User: The target is a DUF2262 domain-containing protein from Bacteroidota: MKKELANPPSNERDRELWMQHGAGYIIFENIRKYAIDRLPAEIDENLREAHLKTIDNTIYGMMMQMDGIFDPLENENYHLALQTTIVLYEDGEVIEELNTLDGDGMCMGFHGWMENDFGNDEIVNH
The starting nanobody, numbered sequentially: QVQLQESGGGLVQAGGSLRLSCAASGSDFEEYIMGWYRQAPGKQREFVAISYKSFRKYAGSVKGRFTISRDNAKNTVYLQMNSLEPEDTAVYYCNVFYDLKSYWGQGTQVTVSA

Here is the predicted structure of the unmutated complex.
Amino acid sequence: MKKELANPPSNERDRELWMQHGAGYIIFENIRKYAIDRLPAEIDENLREAHLKTIDNTIYGMMMQMDGIFDPLENENYHLALQTTIVLYEDGEVIEELNTLDGDGMCMGFHGWMENDFGNDEIVNH
Amino acid sequence: QVQLQESGGGLVQAGGSLRLSCAASGSDFEEYIMGWYRQAPGKQREFVAISYKSFRKYAGSVKGRFTISRDNAKNTVYLQMNSLEPEDTAVYYCNVFYDLKSYWGQGTQVTVSA
């Protein structure tokens, strides 16, 4: 079934939280789901749990990177950074941007997303 | 399993200060990602501050007023809250993320009167 984005909340702070939960939804529905779908259908329960833990540790490490937790990759003169921005478009135009370094924490959001909690405002219509 | 014990909440006048404490059980405290959230009546639970080793991050609404710190010897994280405003009134929750699991304290009430 195709997923359709719900309309953004009108309140600015609620919309900021909604965008961060929306980023979590995208990651879980695409990246996490893809990884889980690669597991063999007839897999031992213990091995499946080990693979799920590996998948989720990998995604969590990505969340830590997006939050800026890891030490920078740098020398005396140069700094290489990987940055992530959540972008909201209205009719093809950018109307809001949120750099994950400036948000509430992708790591903190991860806890809820693992329990299918994407905040108070719906991400998708059903 | 990580168990959390919060303390330090209370009633304070605007402009005042409070210090919250959260003691965590376990032998791997240095690897805990620890933070503070708050929830006011009728609002969503919101991020306040997070610490992991030397890393610290704050919500925009509390930057410059609140400071999170850790004491590894006591397995404790602190939230120093200065220049308190009535909008800071909420239940404050300590949180630990460790080994892909999240642990929450019971919460401590902070009330800031005008």
């Amino acid at each position: 079934m195709k997923k359709e984005l719900a309309n953004p909340p009108s309140n600015e702070r609620d919309r900021e939280l909604w965008m961060q939960h929306g980023a979590g939804y995208i990651i879980f529905e695409n990246i996490r789901k893809y990884a889980i779908d690669r597991l063999p259908a007839e897999i031992d329960e213990n091995l499946r749990e080990a693979h799920l833990k590996t998948i989720d540790n990998t995604i969590y490490g990505m969340m830590m990177q997006m939050d800026g937790i890891f030490d920078p990759l740098e020398n005396e003169n140069y700094h290489l950074a990987l940055q992530t921005t959540i972008v909201l478009y209205e009719d093809g135009e950018v109307i809001e941007e949120l750099n994950t370094l400036d948000g509430d924490g992708m790591c903190m959001g991860f806890h809820g997303w693992m329990e299918n909690d994407f905040g108070n405002d719906e991400i998708v219509n059903h | 399993q990580v168990q959390l014990q919060e303390s330090g909440g209370g009633l304070v006048q605007a402009g005042g200060s409070l210090r919250l404490s959260c003691a965590a059980s376990g032998s791997d405290f240095e690897e805990y990602i620890m933070g503070w959230y708050r929830q006011a009546p009728g609002k969503q639970r919101e991020f306040v501050a997070i610490s992991y080793k030397s890393f610290r991050k704050y919500a925009g609404s509390v930057k410059g007023r609140f400071t999170i710190s850790r004491d590894n010897a006591k397995n404790t994280v602190y939230l120093q809250m200065n220049s308190l405003e009535p909008e800071d009134t909420a239940v404050y929750y300590c949180n630990v993320f460790y080994d892909l699991k999240s642990y929450w304290g019971q919460g401590t009430q902070v009330t800031v009167s005008a």

All structures and binding effects here are computed, not measured, and may be mistaken.

In CDR3, binder F97 packs against target Y60, F110 and H111, and binder S102 against H111. Do F97→E and S102→L leave affinity intact?

Model: No, predicted affinity actually increases, making this the running best. E97 hydrogen-bonds to target Y60 and H111, while L102 reaches M108 as well as H111. Either gain could outweigh the framework's lost salt bridge to target R13.

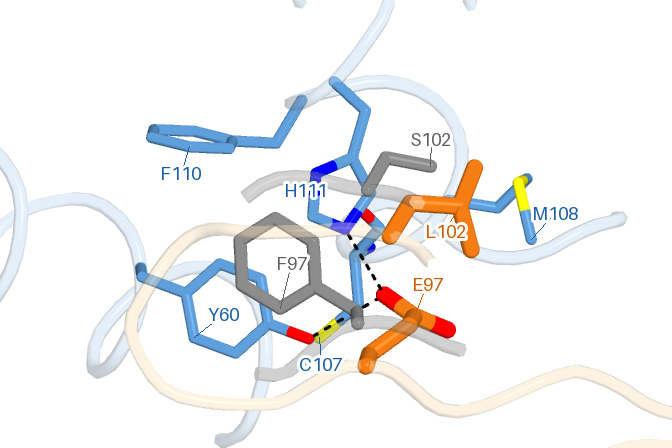
F97→E and S102→L near target Y60, M108 and H111, with old side chains gray, new ones orange and target residues blue. These views use one predicted model apiece and draw its polar contacts as dashes; the text goes by what most predictions agree on, which may be fewer bonds.

User: Would E97→I, replacing that hydrogen-bonding residue, help or hurt the interaction?

Model: Hurt, the predictions say, so E97 stays. Isoleucine still touches target Y60 and H111 but cannot hydrogen-bond to them, suggesting this spot rewards a polar tip.

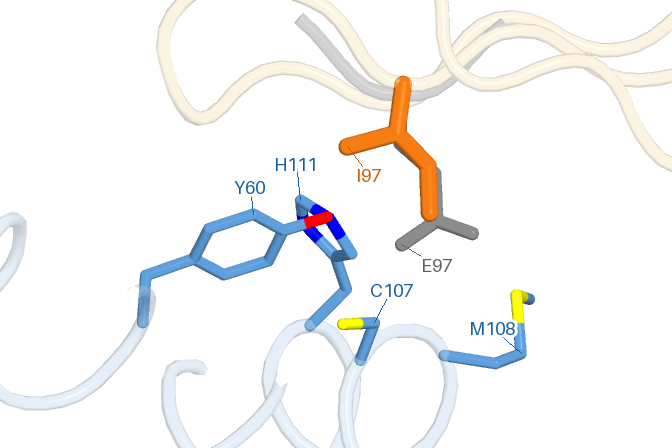
E97→I beside target Y60, C107 and H111.

User: CDR2's F55 rests on target G68 and I69. Is binding better after F55→V, or not?

Model: Better, as modelled, and this becomes the running best. Valine meets target I69, F70 and D71, while framework Y37 and Q44 gain hydrogen bonds to target D104 and D14. Removing the ring may let the binder settle differently.

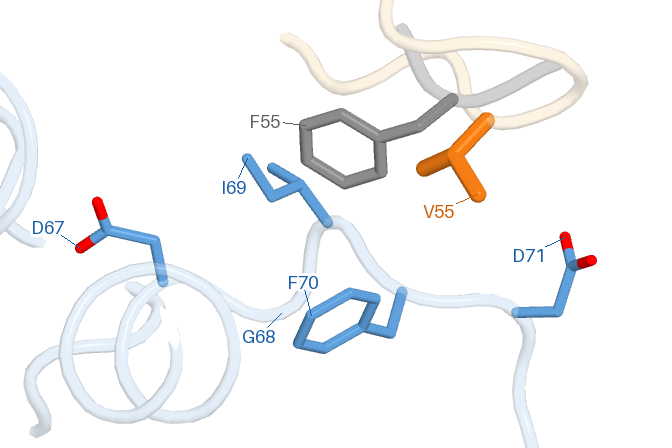
F55→V along target G68, I69, F70 and D71.

User: CDR1's I33 touches target Y60, M64 and I69; V55 meets the I69 loop, and L102 covers M108 and H111. With I33→L, V55→F and L102→S, does the binder hold on differently?

Model: Yes, it is predicted to lose much of its hold, so none is kept. L33 shifts to target M108, S102 leaves it, and the new framework hydrogen bonds vanish. The two reversions could explain this without implicating L33.

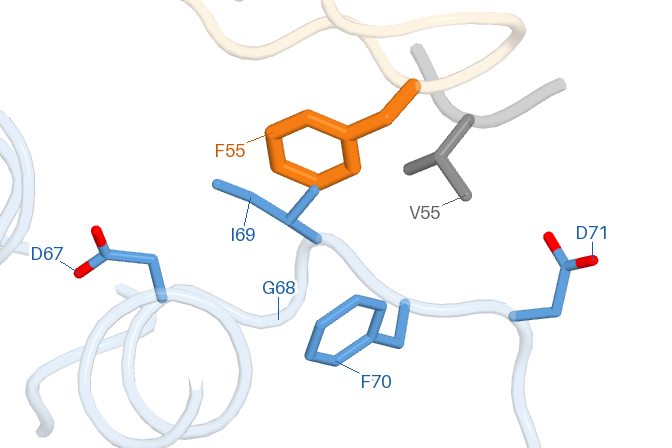
V55→F beside target G68 and I69.

User: Binder K57 hydrogen-bonds to the backbone of target D67 and L101, D99 pairs with target K53, and I33 lies against Y60, M64 and I69. Should I expect I33→V, K57→R and D99→Y to leave binding intact, or change it?

Model: Expect a change, much for the worse; the running best stands. R57 adds backbone bonds, but V33 hardly reaches its partners and Y99 loses the salt bridge. Those losses probably dominate.

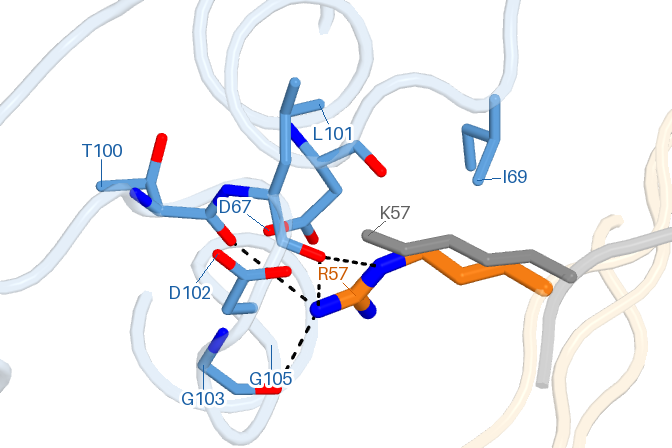
K57→R among target D67, T100, L101 and G103.

User: CDR2's S54 hydrogen-bonds to target D71. Would an S54→T variant lose grip?

Model: No, its predicted grip stays about the same, and S54 remains. Threonine keeps the bond, presumably through its equivalent hydroxyl.

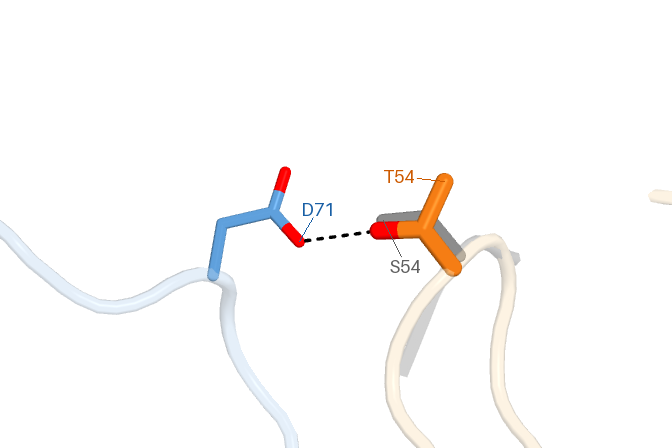
S54→T beside target D71.

User: Binder K101 only grazes target H111. Does K101→N, with I33→A at the Y60 patch and S54→E beside D71, leave affinity intact?

Model: No, computed affinity drops sharply, and all three are discarded. A33 loses steady contact, E54 gives up the bond to D71, and N101 remains marginal. Lost packing and neighboring negative charges are both plausible causes.

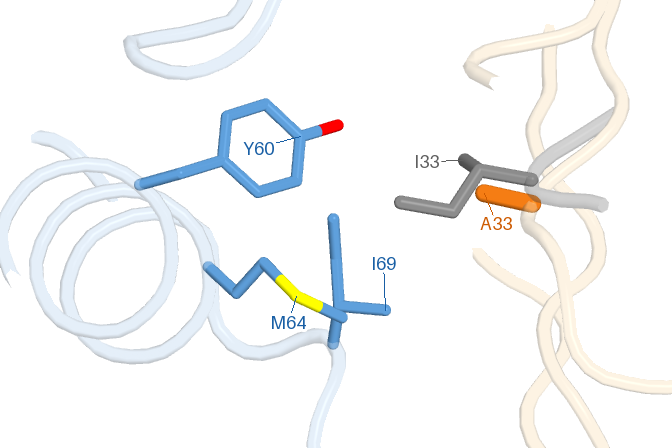
I33→A near target Y60, M64 and I69.

User: E97 bonds to target Y60 and H111, K101 brushes H111, and L102 covers M108. Would E97→L, K101→V and L102→S help or hurt?

Model: Hurt badly, by prediction, so nothing carries forward. L97 packs without hydrogen bonds, V101 contributes little contact, and S102 leaves M108. The changes at 97 and 102 seem likeliest to matter.

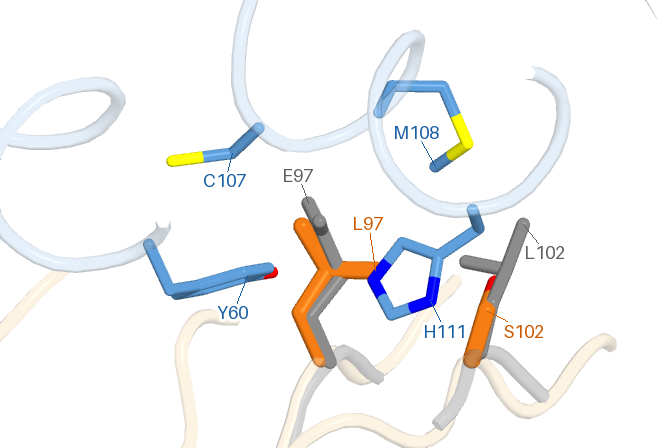
E97→L and L102→S near target Y60, M108 and H111.

User: Take S54→T at target D71, E97→I at Y60 and H111, and L102→S at M108. Is binding better, or not?

Model: Not. It is predicted to be far worse, and the running best holds. T54 keeps its bond, I97 makes none, and S102 touches only H111. Since T54 alone is neutral and I97 alone costs less, losing L102 probably adds to the damage.

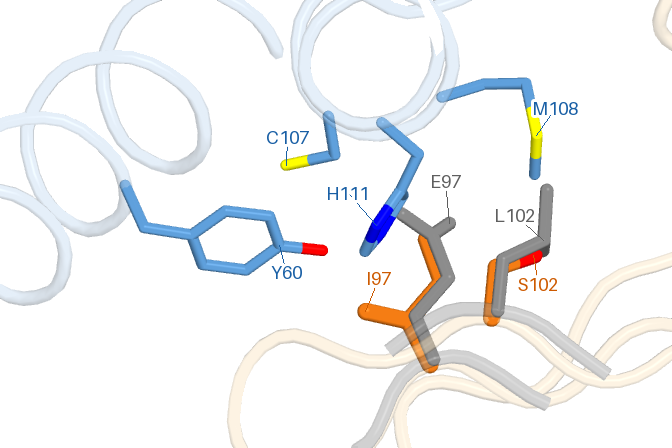
E97→I and L102→S around target Y60, C107 and M108.

User: CDR3's L100 nestles among target K53, D56, N57, Y60 and F110. If we swap in L100→Y, does the binder hold on differently?

Model: Yes, its modelled hold weakens greatly, so leucine stays. Y100 keeps most neighbors and gains a backbone bond to target H111, but both it and E97 stop packing against Y60. The ring may fit this helical site poorly.

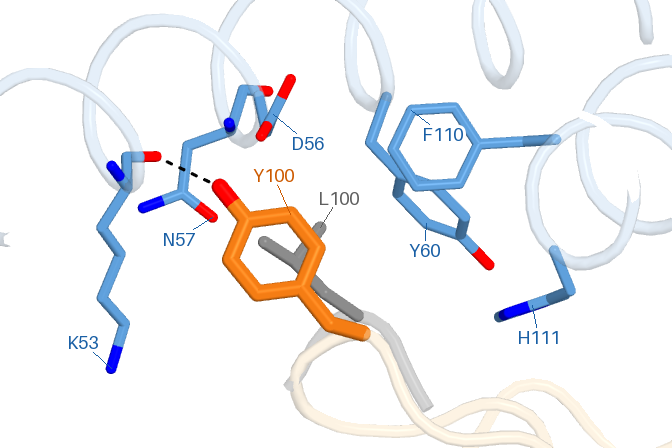
L100→Y among target K53, D56, N57, Y60 and F110.

User: I33 contacts target Y60, M64 and I69, S54 bonds to D71, and E97 to Y60 and H111. Should I expect I33→L, S54→K and E97→Q to preserve binding, or change it?

Model: Change it, for the better, in the predictions; this is the new running best. L33 packs against target I69 and C107, K54 has no steady partner, and Q97 keeps both hydrogen bonds. Shedding negative charge and adding positive may suit this acidic target, though no single change can take credit.

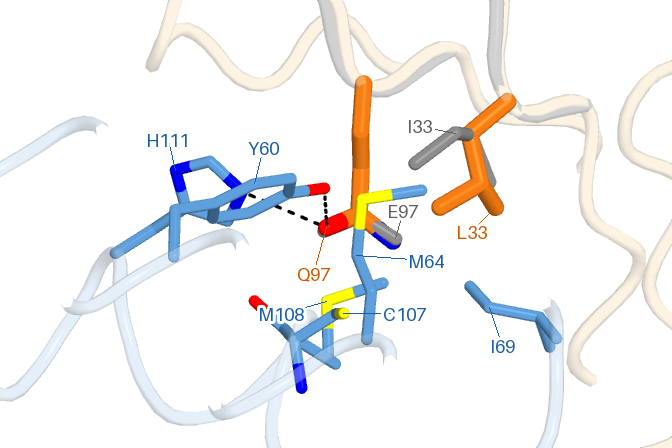
E97→Q and I33→L near target Y60, I69, C107 and H111.

User: V55 now touches target I69, and L102 still covers M108 and H111. Would a variant with V55→F and L102→M lose grip?

Model: Yes, its predicted grip loosens, so both are dropped. M102 keeps leucine's partners, but F55 returns to target G68 and the Y37 and Q44 hydrogen bonds disappear again, pointing toward the ring.

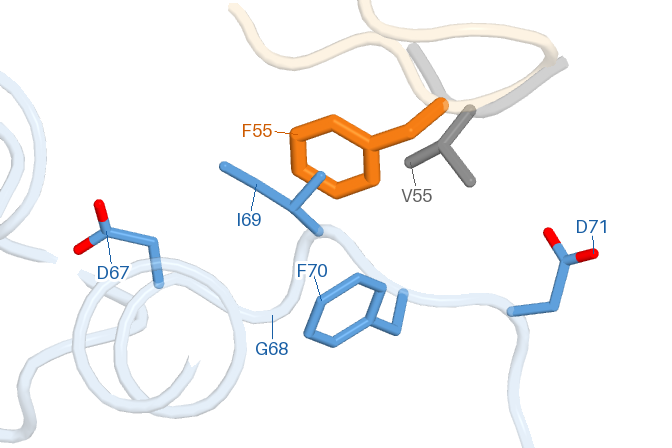
V55→F against target G68 and I69.

User: L33 meets target I69 and C107, Q97 bonds to Y60 and H111, and L102 contacts M108. Do L33→I, Q97→F and L102→S leave affinity intact?

Model: No, predicted affinity falls steeply, and the running best is unchanged. I33 regains its earlier partners, but F97 cannot hydrogen-bond and S102 misses M108, probably undoing the first round's gain.

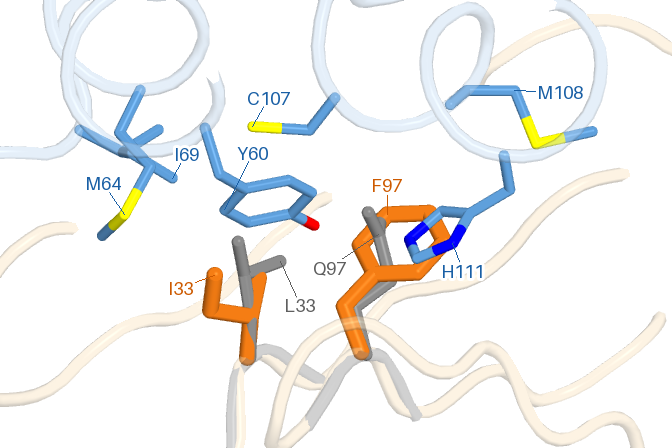
Q97→F and L33→I near target Y60, M64, I69 and H111.

User: CDR2's Y52 packs against target M64 and F70, and L33 against I69 and C107. Would L33→G and Y52→D help or hurt?

Model: Hurt greatly, as computed; neither is kept. G33 has no steady contact, and D52 only skims target M64 and I69. This hydrophobic patch probably loses its cover and faces an unwelcome charge.

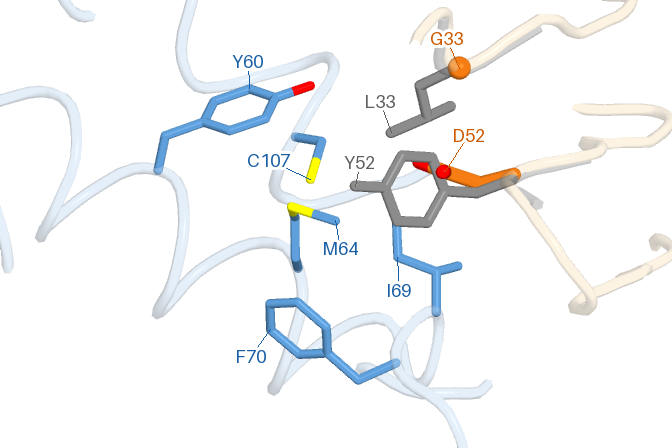
Y52→D and L33→G near target M64, I69, F70 and C107.

User: Y52 and V55 lie along target M64, I69 and F70, while K57 bonds to D67 and L101. Is binding better after Y52→H, V55→R and K57→R, or not?

Model: Not better; predicted binding is about the same, so the running best stays. H52 and R55 bond to the backbone of target I69 and F70 respectively, and R57 forms a salt bridge with D67. These contacts don't explain the lack of gain.

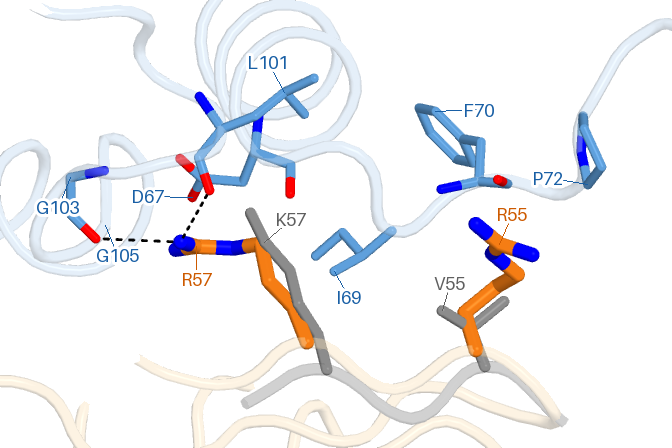
K57→R and V55→R along target D67, I69, F70 and L101.

User: Binder K54 and Y98 have no steady partners, whereas L102 covers target M108 and H111. With K54→S, Y98→W and L102→A, does the binder hold on differently?

Model: Yes, it loses hold in the predictions, and is set aside. S54 restores the bond to target D71, W98 finds no partner, and A102 misses M108, which may be the main cost.

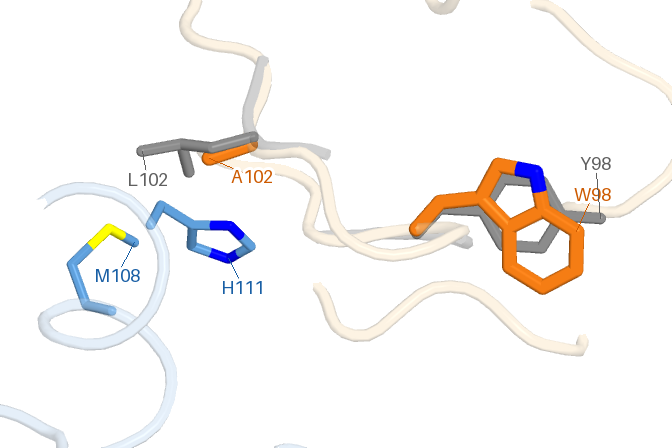
L102→A and Y98→W, with target M108 and H111.

User: Should I expect Y52→F, where tyrosine meets target M64 and F70, to leave binding intact, or change it?

Model: Expect it to stay intact; Y52 is retained. Phenylalanine packs against target M64 and I69, so the hydroxyl appears dispensable.

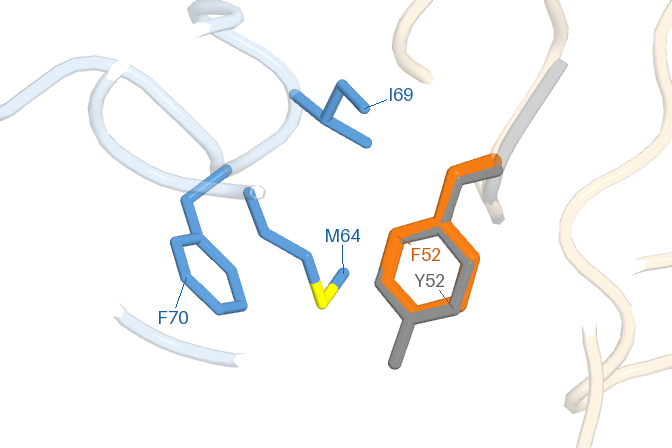
Y52→F beside target M64, I69 and F70.

User: L33 touches target I69 and C107, Y52 meets M64 and F70, and L100 sits between K53 and F110. Would a variant with L33→G, Y52→I and L100→A lose grip?

Model: Yes, its modelled grip loosens greatly, so these go no further. G33 loses contact, I52 touches only target I69, A100 only F110, and the binder shifts position. Shrinking three packing residues probably removes too much support.

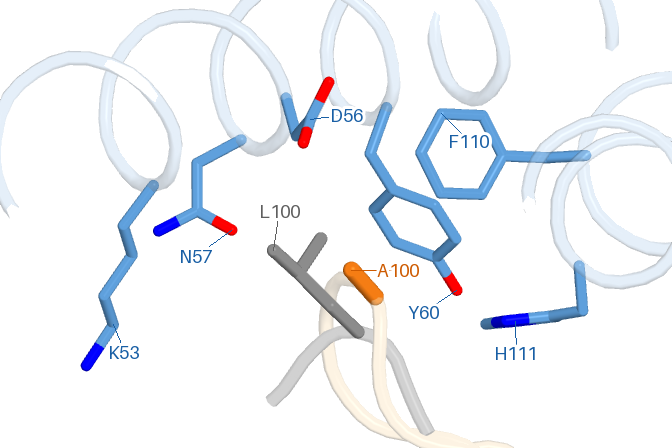
L100→A among target K53, N57, Y60 and F110.

User: Consider L33→I at target I69 and C107, Q97→K at Y60 and H111, and L102→A at M108. Is affinity left intact?

Model: No, predicted affinity drops, and the running best stands. I33 contacts target M64 and I69, K97 packs without glutamine's hydrogen bonds, and A102 leaves M108. The latter two losses plausibly explain it.

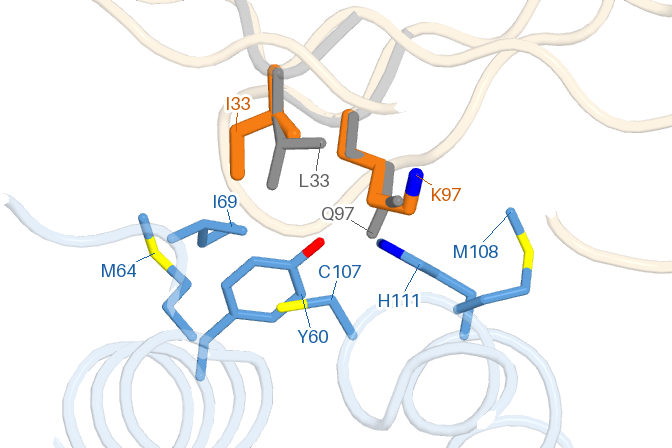
Q97→K and L33→I near target Y60, M64, I69 and H111.

User: Which design is best overall, and what does this target want?

Model: The best carries I33→L, S54→K, F55→V, F97→Q and S102→L. It is predicted to bind far better than the start, with a confidently modelled interface: QVQLQESGGGLVQAGGSLRLSCAASGSDFEEYLMGWYRQAPGKQREFVAISYKKVRKYAGSVKGRFTISRDNAKNTVYLQMNSLEPEDTAVYYCNVQYDLKLYWGQGTQVTVSA

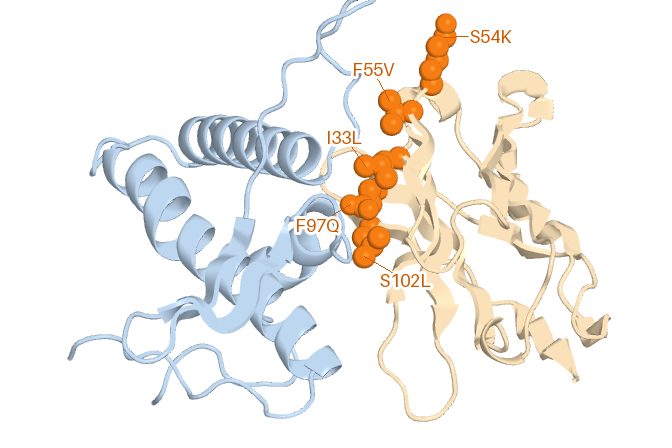
The whole final complex, with the target pale blue, the binder pale orange and changed side chains as orange spheres.

In CDR3, the predictions favor glutamine or glutamate at 97, hydrogen-bonding to target Y60 and H111, flanked by leucines at 100 against the Y60 helix and at 102 over M108. Around target M64 and I69, they favor leucine or isoleucine at 33, an aromatic ring at 52, and valine over phenylalanine at 55. Position 54 seems more tolerant.

The best design also keeps D99 paired with target K53, K57 bonded to the target backbone, and framework contacts with D14 and D104, though none is tested alone. The predictions argue against hydrophobic residues at 97, tyrosine at 100, and, from combined changes only, small residues at 33 or 102.